Student: The target is the bacterial UPF0102 protein SAMN02910414_00656.

Target sequence: MKYNINKRNNKYNKRKVGQEREKQAAVFLEKNGYHIITFNYRNRIGEIDIIARDKESIVFVEVKYRSSARYGWPEEAVDYKKQKNIIAVANYFIMSNNLVDVPMRFDVVSILNNKIEHIQNAFGV

Starting nanobody: EVQLVESGGGVVQPGGSLRLSCAASGFTFDDYSLYWYRQAAGIERELIASIIIGDIPFYVDSVKGRFTISRDNSENTMYLQMNSLRAEDTGLYYCAAADWLAALAQGRFTIGYWGQGTLVTVSS

In silico complex, binder last:
Amino acid sequence: MKYNINKRNNKYNKRKVGQEREKQAAVFLEKNGYHIITFNYRNRIGEIDIIARDKESIVFVEVKYRSSARYGWPEEAVDYKKQKNIIAVANYFIMSNNLVDVPMRFDVVSILNNKIEHIQNAFGV
Amino acid sequence: EVQLVESGGGVVQPGGSLRLSCAASGFTFDDYSLYWYRQAAGIERELIASIIIGDIPFYVDSVKGRFTISRDNSENTMYLQMNSLRAEDTGLYYCAAADWLAALAQGRFTIGYWGQGTLVTVSS
């Protein structure tokens, strides 16, 4: 009986790399004055990689790892389905923590060869 | 004029059911996230359920499995089906609406509209 070893190993490796890049992004944010609230905030709808505070604002952060220089931040339309899922998880966080009437935004931290690009207000751009 | 009007409240016995409605006028629900709050006597208003863009529901633990939130955009109406009602469910029930797209553009999440409430009393 043959196992699909390659599929399992790929999945494990991507998750471990993802966790390392989330830590790298968190260190970057802390050095820039952000306070990290939590990692991998998820429910059955979806997940947010990092939730942080920048002064008064709650910042929902997606961490992206780019494997080559030619793959940059997507310039085409944002995936509406993914955006809806991320908004749903953010709504759950805001409501669960009574954060109505609080400044908030969605950011992307993009990592390419250990270089970090921080894109603020990445939704709807 | 923008309004949210709740209906369907009343008096029921423990274990009973009620269905609340929230009808909107002056705007459409299509791009809004919708919420049910309740307020028992002497307590601050608390969130109990939400249904957001994409019809994704959320429930607080105290009502999960007993209450179902839904909406019908063609009727511009939101519903709360309440089953297995308990004495602690007694209170004034409010619907509310927030525009998440406006919140993203403004960088601040707020509830934009509130109804006036409908009373639910659970007593024997």
């Amino acid at each position: 009986m043959k196992y699909n070893i390659n599929k399992r190993n790929n999945k494990y490796n991507k998750r471990k790399v993802g966790q390392e890049r989330e830590k790298q992004a968190a260190v970057f944010l802390e050095k820039n004055g952000y306070h990290i609230i939590t990692f991998n905030y998820r429910n059955r709808i979806g997940e947010i990689d990092i939730i942080a505070r920048d002064k008064e604002s709650i910042v929902f952060v997606e961490v992206k790892y780019r494997s080559s220089a030619r793959y940059g931040w997507p310039e085409e339309a944002v995936d509406y389905k993914k955006q809806k899922n991320i908004i749903a998880v953010a709504n759950y966080f805001i409501m669960s923590n009574n954060l109505v009437d609080v400044p908030m935004r969605f950011d992307v931290v993009s990592i390419l060869n250990n270089k970090i690009e921080h894109i603020q207000n990445a939704f709807g751009v | 004029e923008v309004q949210l009007v709740e209906s369907g409240g009343g008096v029921v016995q423990p274990g009973g059911s009620l269905r609340l409605s929230c009808a909107a006028s002056g705007f459409t629900f299509d791009d809004y996230s919708l919420y049910w709050y309740r307020q028992a006597a002497g307590i601050e208003r608390e969130l109990i359920a939400s249904i957001i863009i994409g019809d994704i529901p959320f429930y607080v633990d105290s009502v999960k499995g007993r209450f179902t939130i839904s909406r019908d955009n063609s009727e511009n109406t939101m519903y709360l089906q309440m089953n297995s009602l308990r004495a602690e469910d007694t209170g004034l029930y409010y619907c509310a609406a927030a525009d998440w797209l406006a919140a993203l553009a403004q960088g601040r999440f707020t509830i934009g509209y509130w109804g006036q409430g409908t009373l639910v009393t659970v007593s024997s």

Tutor: All structures and binding outcomes here are computed predictions, not measurements.

Student: The first step combines S33F and W100A. The binder's Ser33 has no steady contact, while Trp100 lies against target Ile87, Asn91, Ile94, Met104 and Phe106. What happens?

Tutor: Predicted binding is about the same, so the starting design remains the current lead. Ala100 only grazes target Ile87, while Phe33 meets Ile87, Ala88 and Asn91. Gaining one ring may offset losing the other.

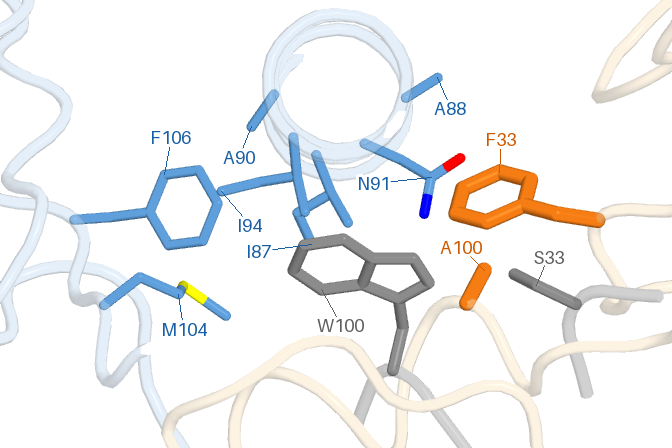
W100A and S33F near target Ile87, Asn91 and Phe106, with old side chains gray, new ones orange and target residues blue. In every panel, a dashed line is a polar contact in that particular model; the text follows the consensus of the predictions, so the two can differ.

Student: What about I52N? The binder's Ile52 rests on target Ala88 and Asn91.

Tutor: That is far less likely to bind, by the model. No reliable pose emerges, but a polar amide probably suits this helix surface poorly compared with a hydrocarbon side chain.

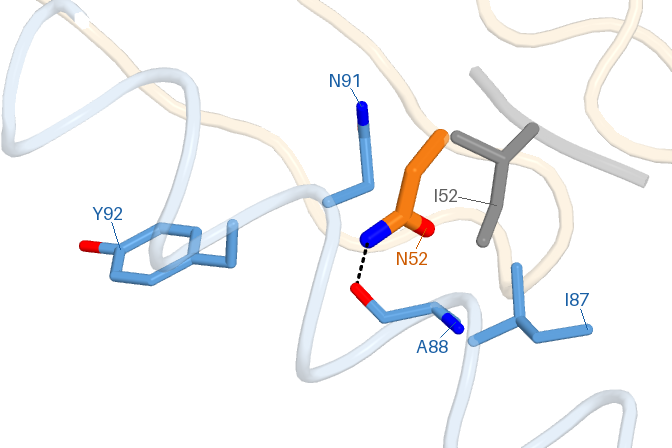
I52N beside target Ala88 and Asn91.

Student: Next come G54E and A103I. Gly54 has no regular partner, and Ala103 just brushes target Met104.

Tutor: Predicted binding is stronger, and both substitutions enter the current lead. Glu54 forms a salt bridge with target Lys84, while Ile103 still hardly reaches Met104. Charge pairing is the likelier cause, though this step cannot separate the two.

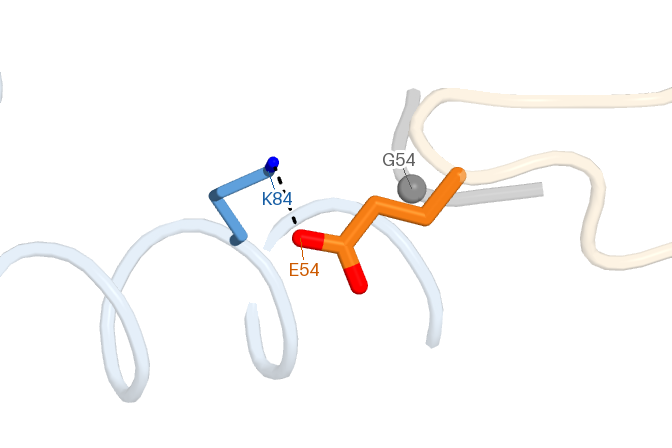
G54E beside target Lys84.

Student: And I53A with W100Y? Ile53 touches target Lys84, and Trp100 covers target Ile87, Ile94, Met104 and Phe106.

Tutor: The pair is expected to reduce affinity greatly. The binder shifts, Ala53 has no lasting contact, and Tyr100 keeps only target Ile87. Shrinking both side chains probably sacrifices hydrophobic packing.

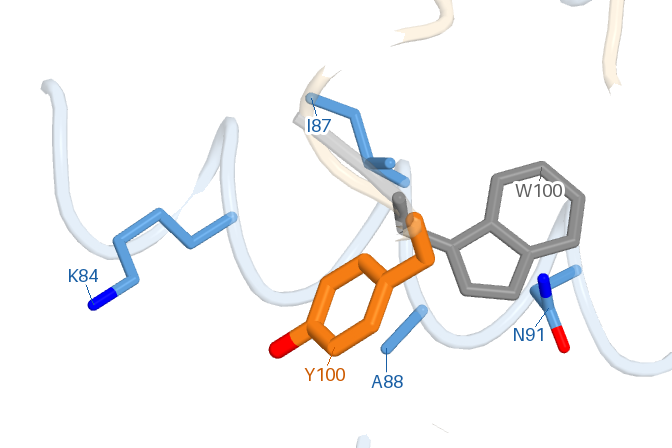
W100Y near target Lys84, Ile87 and Asn91, with the old binder laid onto the new pose.

Student: How do I52L and G107P fare? Ile52 sits on target Ala88 and Asn91, and Gly107 shares a backbone hydrogen bond with target Met104.

Tutor: They are far inferior by the score, and the binder's placement becomes uncertain. Proline restricts the backbone and lacks an amide hydrogen, so it could disrupt that bond. Leucine's different branching may also fit badly.

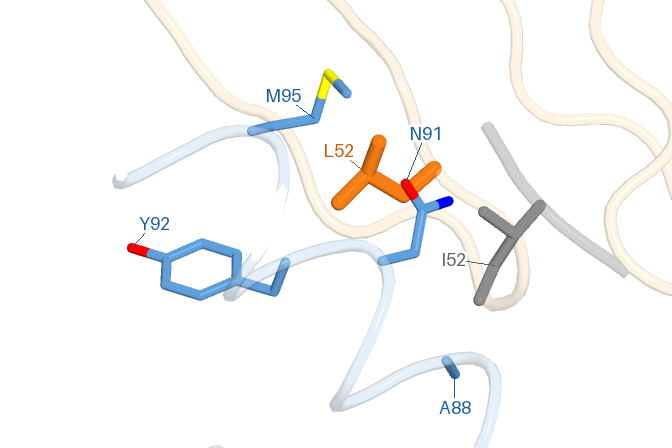
I52L near target Ala88, Asn91 and Met95.

Student: What does A98K do? The binder's Ala98, at the base of CDR3, makes no steady target contact.

Tutor: It is predicted to diminish binding sharply. There is no dependable pose, and contacts don't explain the loss. A long, charged side chain might disturb the loop's own support.

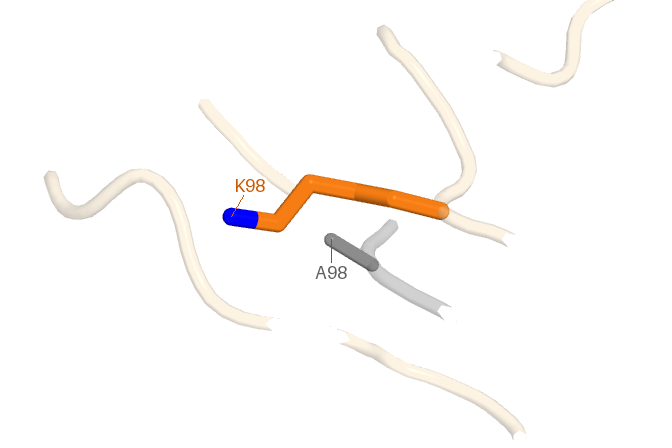
A98K, with no target residue close enough to be drawn.

Student: Then R108V. Arg108 makes a salt bridge with target Asp101, hydrogen-bonds to its backbone and leans on Pro103.

Tutor: Predicted binding is much weaker. Val108 still touches target Asp101 but loses both polar links and the Pro103 contact. This acidic loop apparently favors arginine's charge and reach.

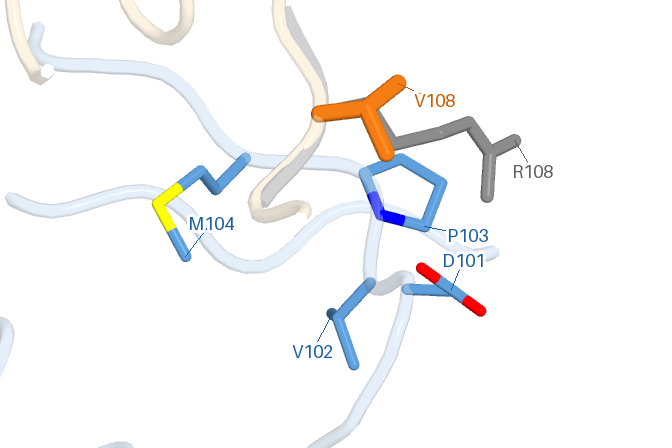
R108V beside target Asp101 and Pro103.

Student: E54G restores glycine where Glu54 pairs with target Lys84. What follows?

Tutor: This is expected to reduce affinity, so Glu54 stays. Gly54 has no steady partner. Because the binder's Ile103 is unchanged, this step isolates a benefit from glutamate, probably its salt bridge.

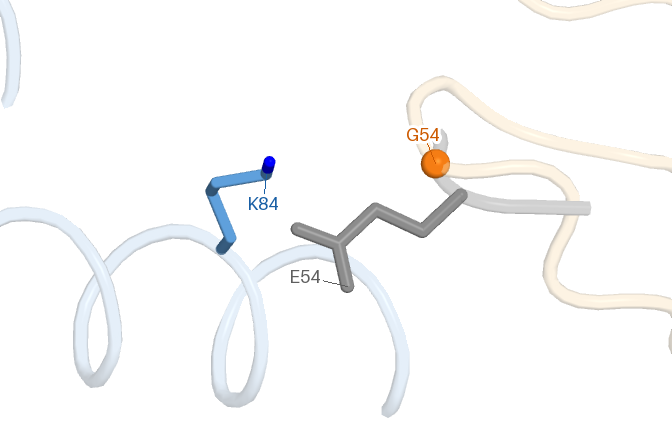
E54G beside target Lys84.

Student: Consider W100T with F109E. Trp100 covers target Ile87, Ile94, Met104 and Phe106. Phe109 touches target Ile94 and Met104, with backbone hydrogen bonds to Asp101 and Val102.

Tutor: By the model, this variant is much less likely to bind, and it has no convincing pose. Replacing two rings with polar and charged groups plausibly leaves that hydrophobic patch poorly covered, though neither substitution can be blamed alone.

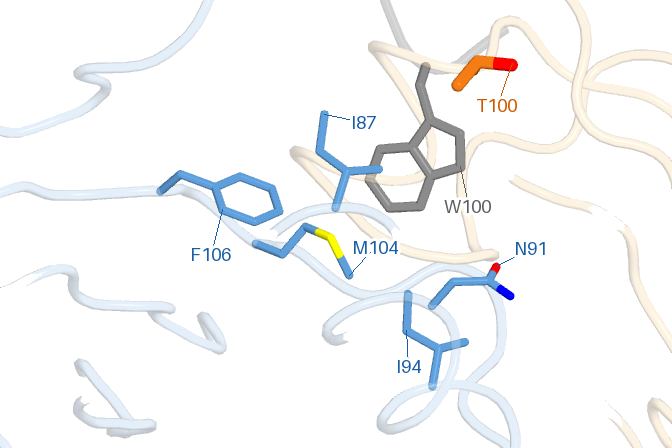
W100T near target Ile87, Ile94 and Phe106, with the variant laid onto the earlier design's pose.

Student: What about F58H and L104M? Phe58 contacts target Asn43, Ile45, Ala88, Tyr92 and Met95. The binder's Leu104 meets target Phe106 and Phe123.

Tutor: They are about level by the score, and neither is kept. His58 retains target Tyr92 and Met95 and hydrogen-bonds to Asn43. The new methionine keeps leucine's partners and adds target Ile87. These gains may balance the packing lost at position 58.

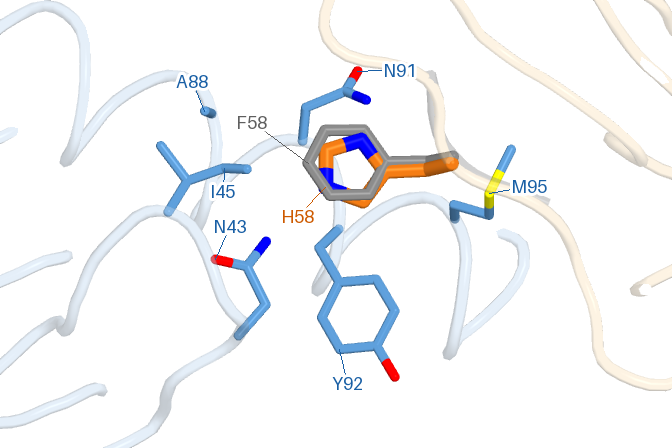
F58H near target Asn43, Tyr92 and Met95.

Student: Now S33F comes alone, replacing the CDR1 serine that has no steady contact.

Tutor: It is predicted to boost binding and joins the current lead. Phe33 settles against target Ile87, Ala88 and Asn91, probably filling unused space along the helix. The pose shifts, bringing binder Tyr35 and Ser50 against target Met95, while hydrogen bonds from binder Leu47 and Ser50 are lost. The gain suggests that W100A masked a benefit in the first step.

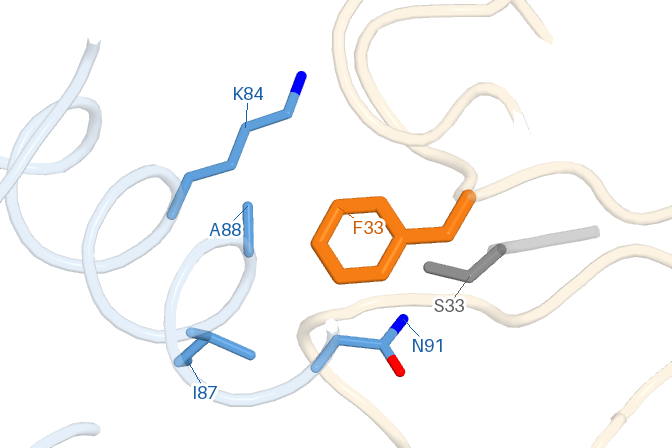
S33F beside target Ile87, Ala88 and Asn91.

Student: And I52N with W100V? In this pose, Ile52 touches target Ala88, Asn91 and Met95, while Trp100 lies against target Tyr80, Gln83, Lys84 and Ile87.

Tutor: Predicted binding is far weaker, with no trustworthy pose. I52N already caused a large drop alone, so valine's share is unclear.

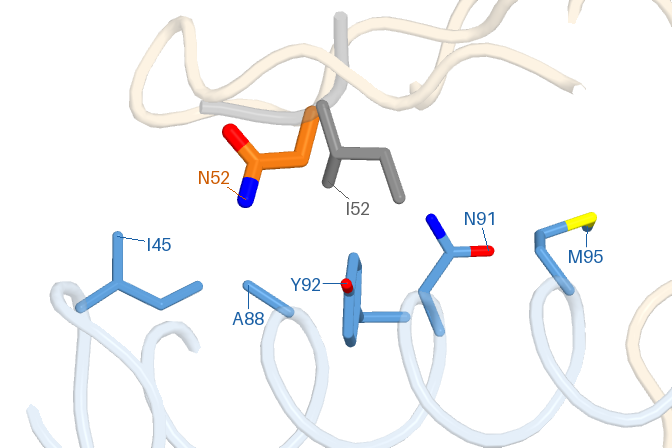
I52N near target Ala88, Asn91 and Met95.

Student: F58Y adds a hydroxyl to Phe58, which now rests on target Tyr92, Met95 and Ser96. What results?

Tutor: It is inferior by the score. Tyr58 hydrogen-bonds to target Asn43 and keeps Tyr92 and Met95, but binder Ser50, Ile52 and Ile53 lose some packing. Accommodating the hydroxyl may unsettle neighboring CDR2 residues.

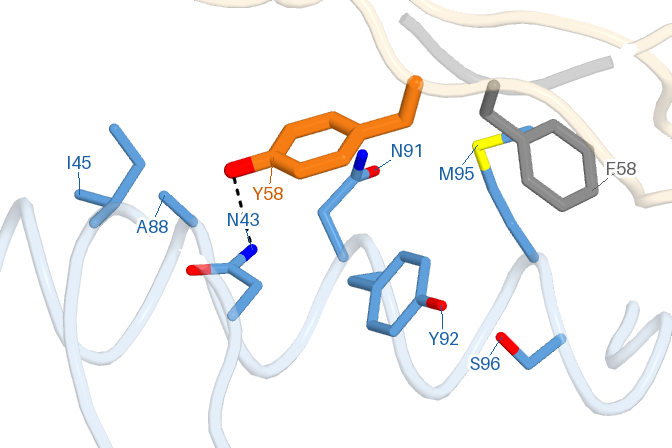
F58Y near target Asn43, Tyr92, Met95 and Ser96.

Student: How about F58I with L104Y? Phe58 has those same partners, and binder Leu104 touches target Ile87, Phe106 and Phe123.

Tutor: Together they are expected to reduce affinity severely. The binder cannot be placed with confidence. Losing the flat ring at 58, crowding the site at 104, or both could be responsible.

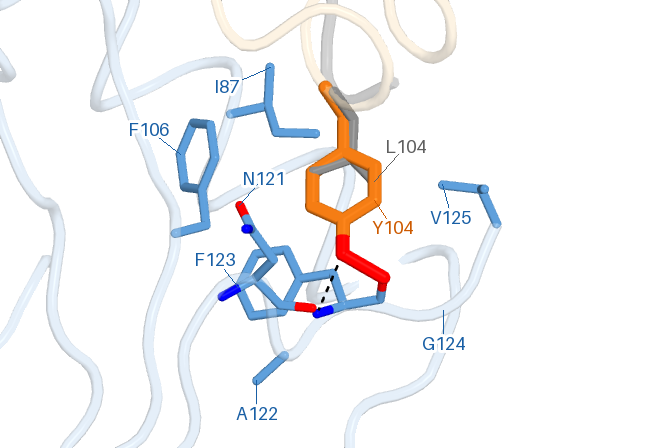
L104Y near target Ile87, Phe106 and Phe123.

Student: What of I103F and G107K? Ile103 skims target Ile87 and Met104, and Gly107 bonds to that methionine's backbone.

Tutor: They are predicted to diminish binding greatly. Yet Phe103 lies against target Ile87, Met104 and Phe106, and Lys107 keeps the backbone bond, so the contacts offer little explanation. The loop may need glycine's flexibility, or may be strained by the added bulk.

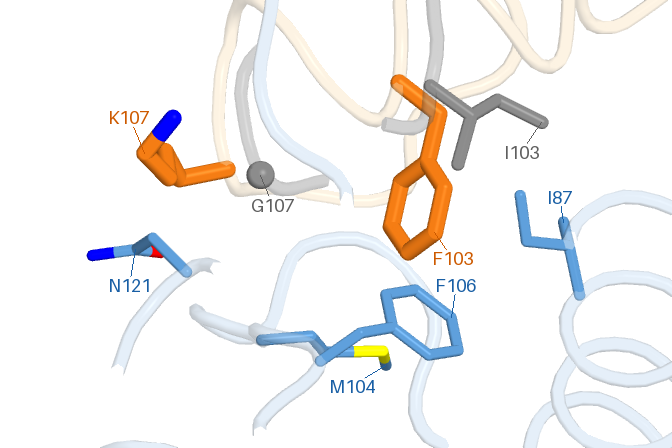
G107K and I103F near target Ile87, Met104 and Phe106.

Student: And W100Y alone, where Trp100 touches target Tyr80, Gln83, Lys84 and Ile87?

Tutor: Predicted binding is weaker. Tyr100 keeps only target Lys84 and Ile87, and binder Arg108 loses its salt bridge to target Asp101. The smaller ring probably cannot span as much of the helix.

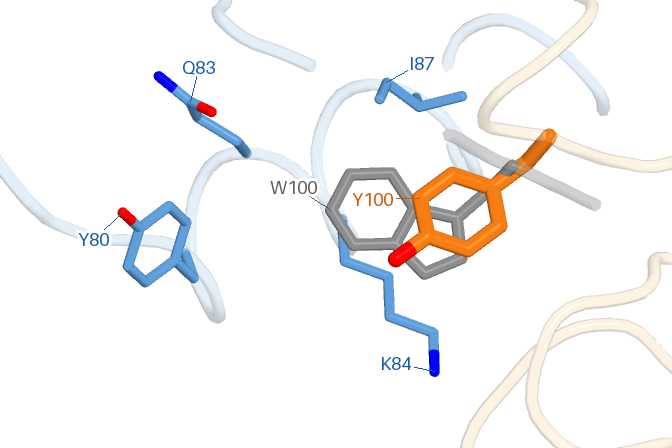
W100Y beside target Tyr80, Gln83, Lys84 and Ile87.

Student: Which design is best overall?

Tutor: The one carrying S33F, G54E and A103I. Its predicted binding is far stronger than the starting design's, with moderate confidence in the modelled interface.

Its sequence: EVQLVESGGGVVQPGGSLRLSCAASGFTFDDYFLYWYRQAAGIERELIASIIIEDIPFYVDSVKGRFTISRDNSENTMYLQMNSLRAEDTGLYYCAAADWLAILAQGRFTIGYWGQGTLVTVSS

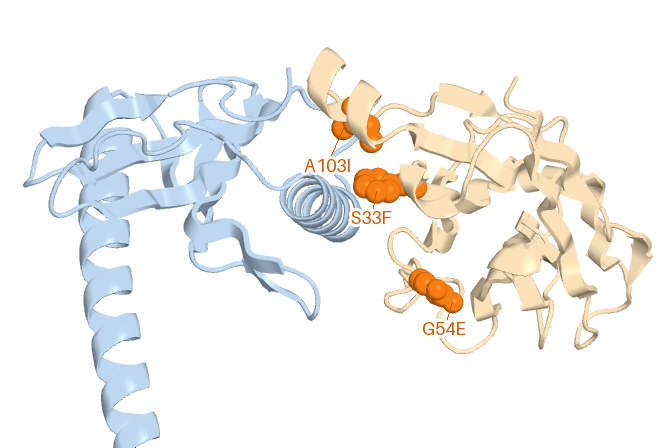
The whole final complex, with the target pale blue, the binder pale orange and side chains that differ from the start as orange spheres.

Student: So what does this target want from a binder?

Tutor: The predictions favor broad hydrophobic coverage of the target's helical surface from Tyr80 to Ser96. On the binder, that means aromatic Phe33 and Phe58, a large ring at Trp100 and nonpolar Ile52, with Tyr35 hydrogen-bonding to target Asn91.

In CDR3, they favor a leucine-like side chain at 104 against target Phe106 and Phe123, Gly107 bonded to the backbone of target Met104, and Arg108 paired with target Asp101. The binder's Glu54 helps before the pose shifts, although its salt bridge is not among the final contacts. Ile103 has no separately demonstrated benefit.

They disfavor asparagine at binder position 52, tyrosine at 58, lysine at 98, a smaller side chain at 100 and valine at 108. Substitutions at 53, 107 and 109 fare badly too, but appear only in pairs, so those warnings are less certain.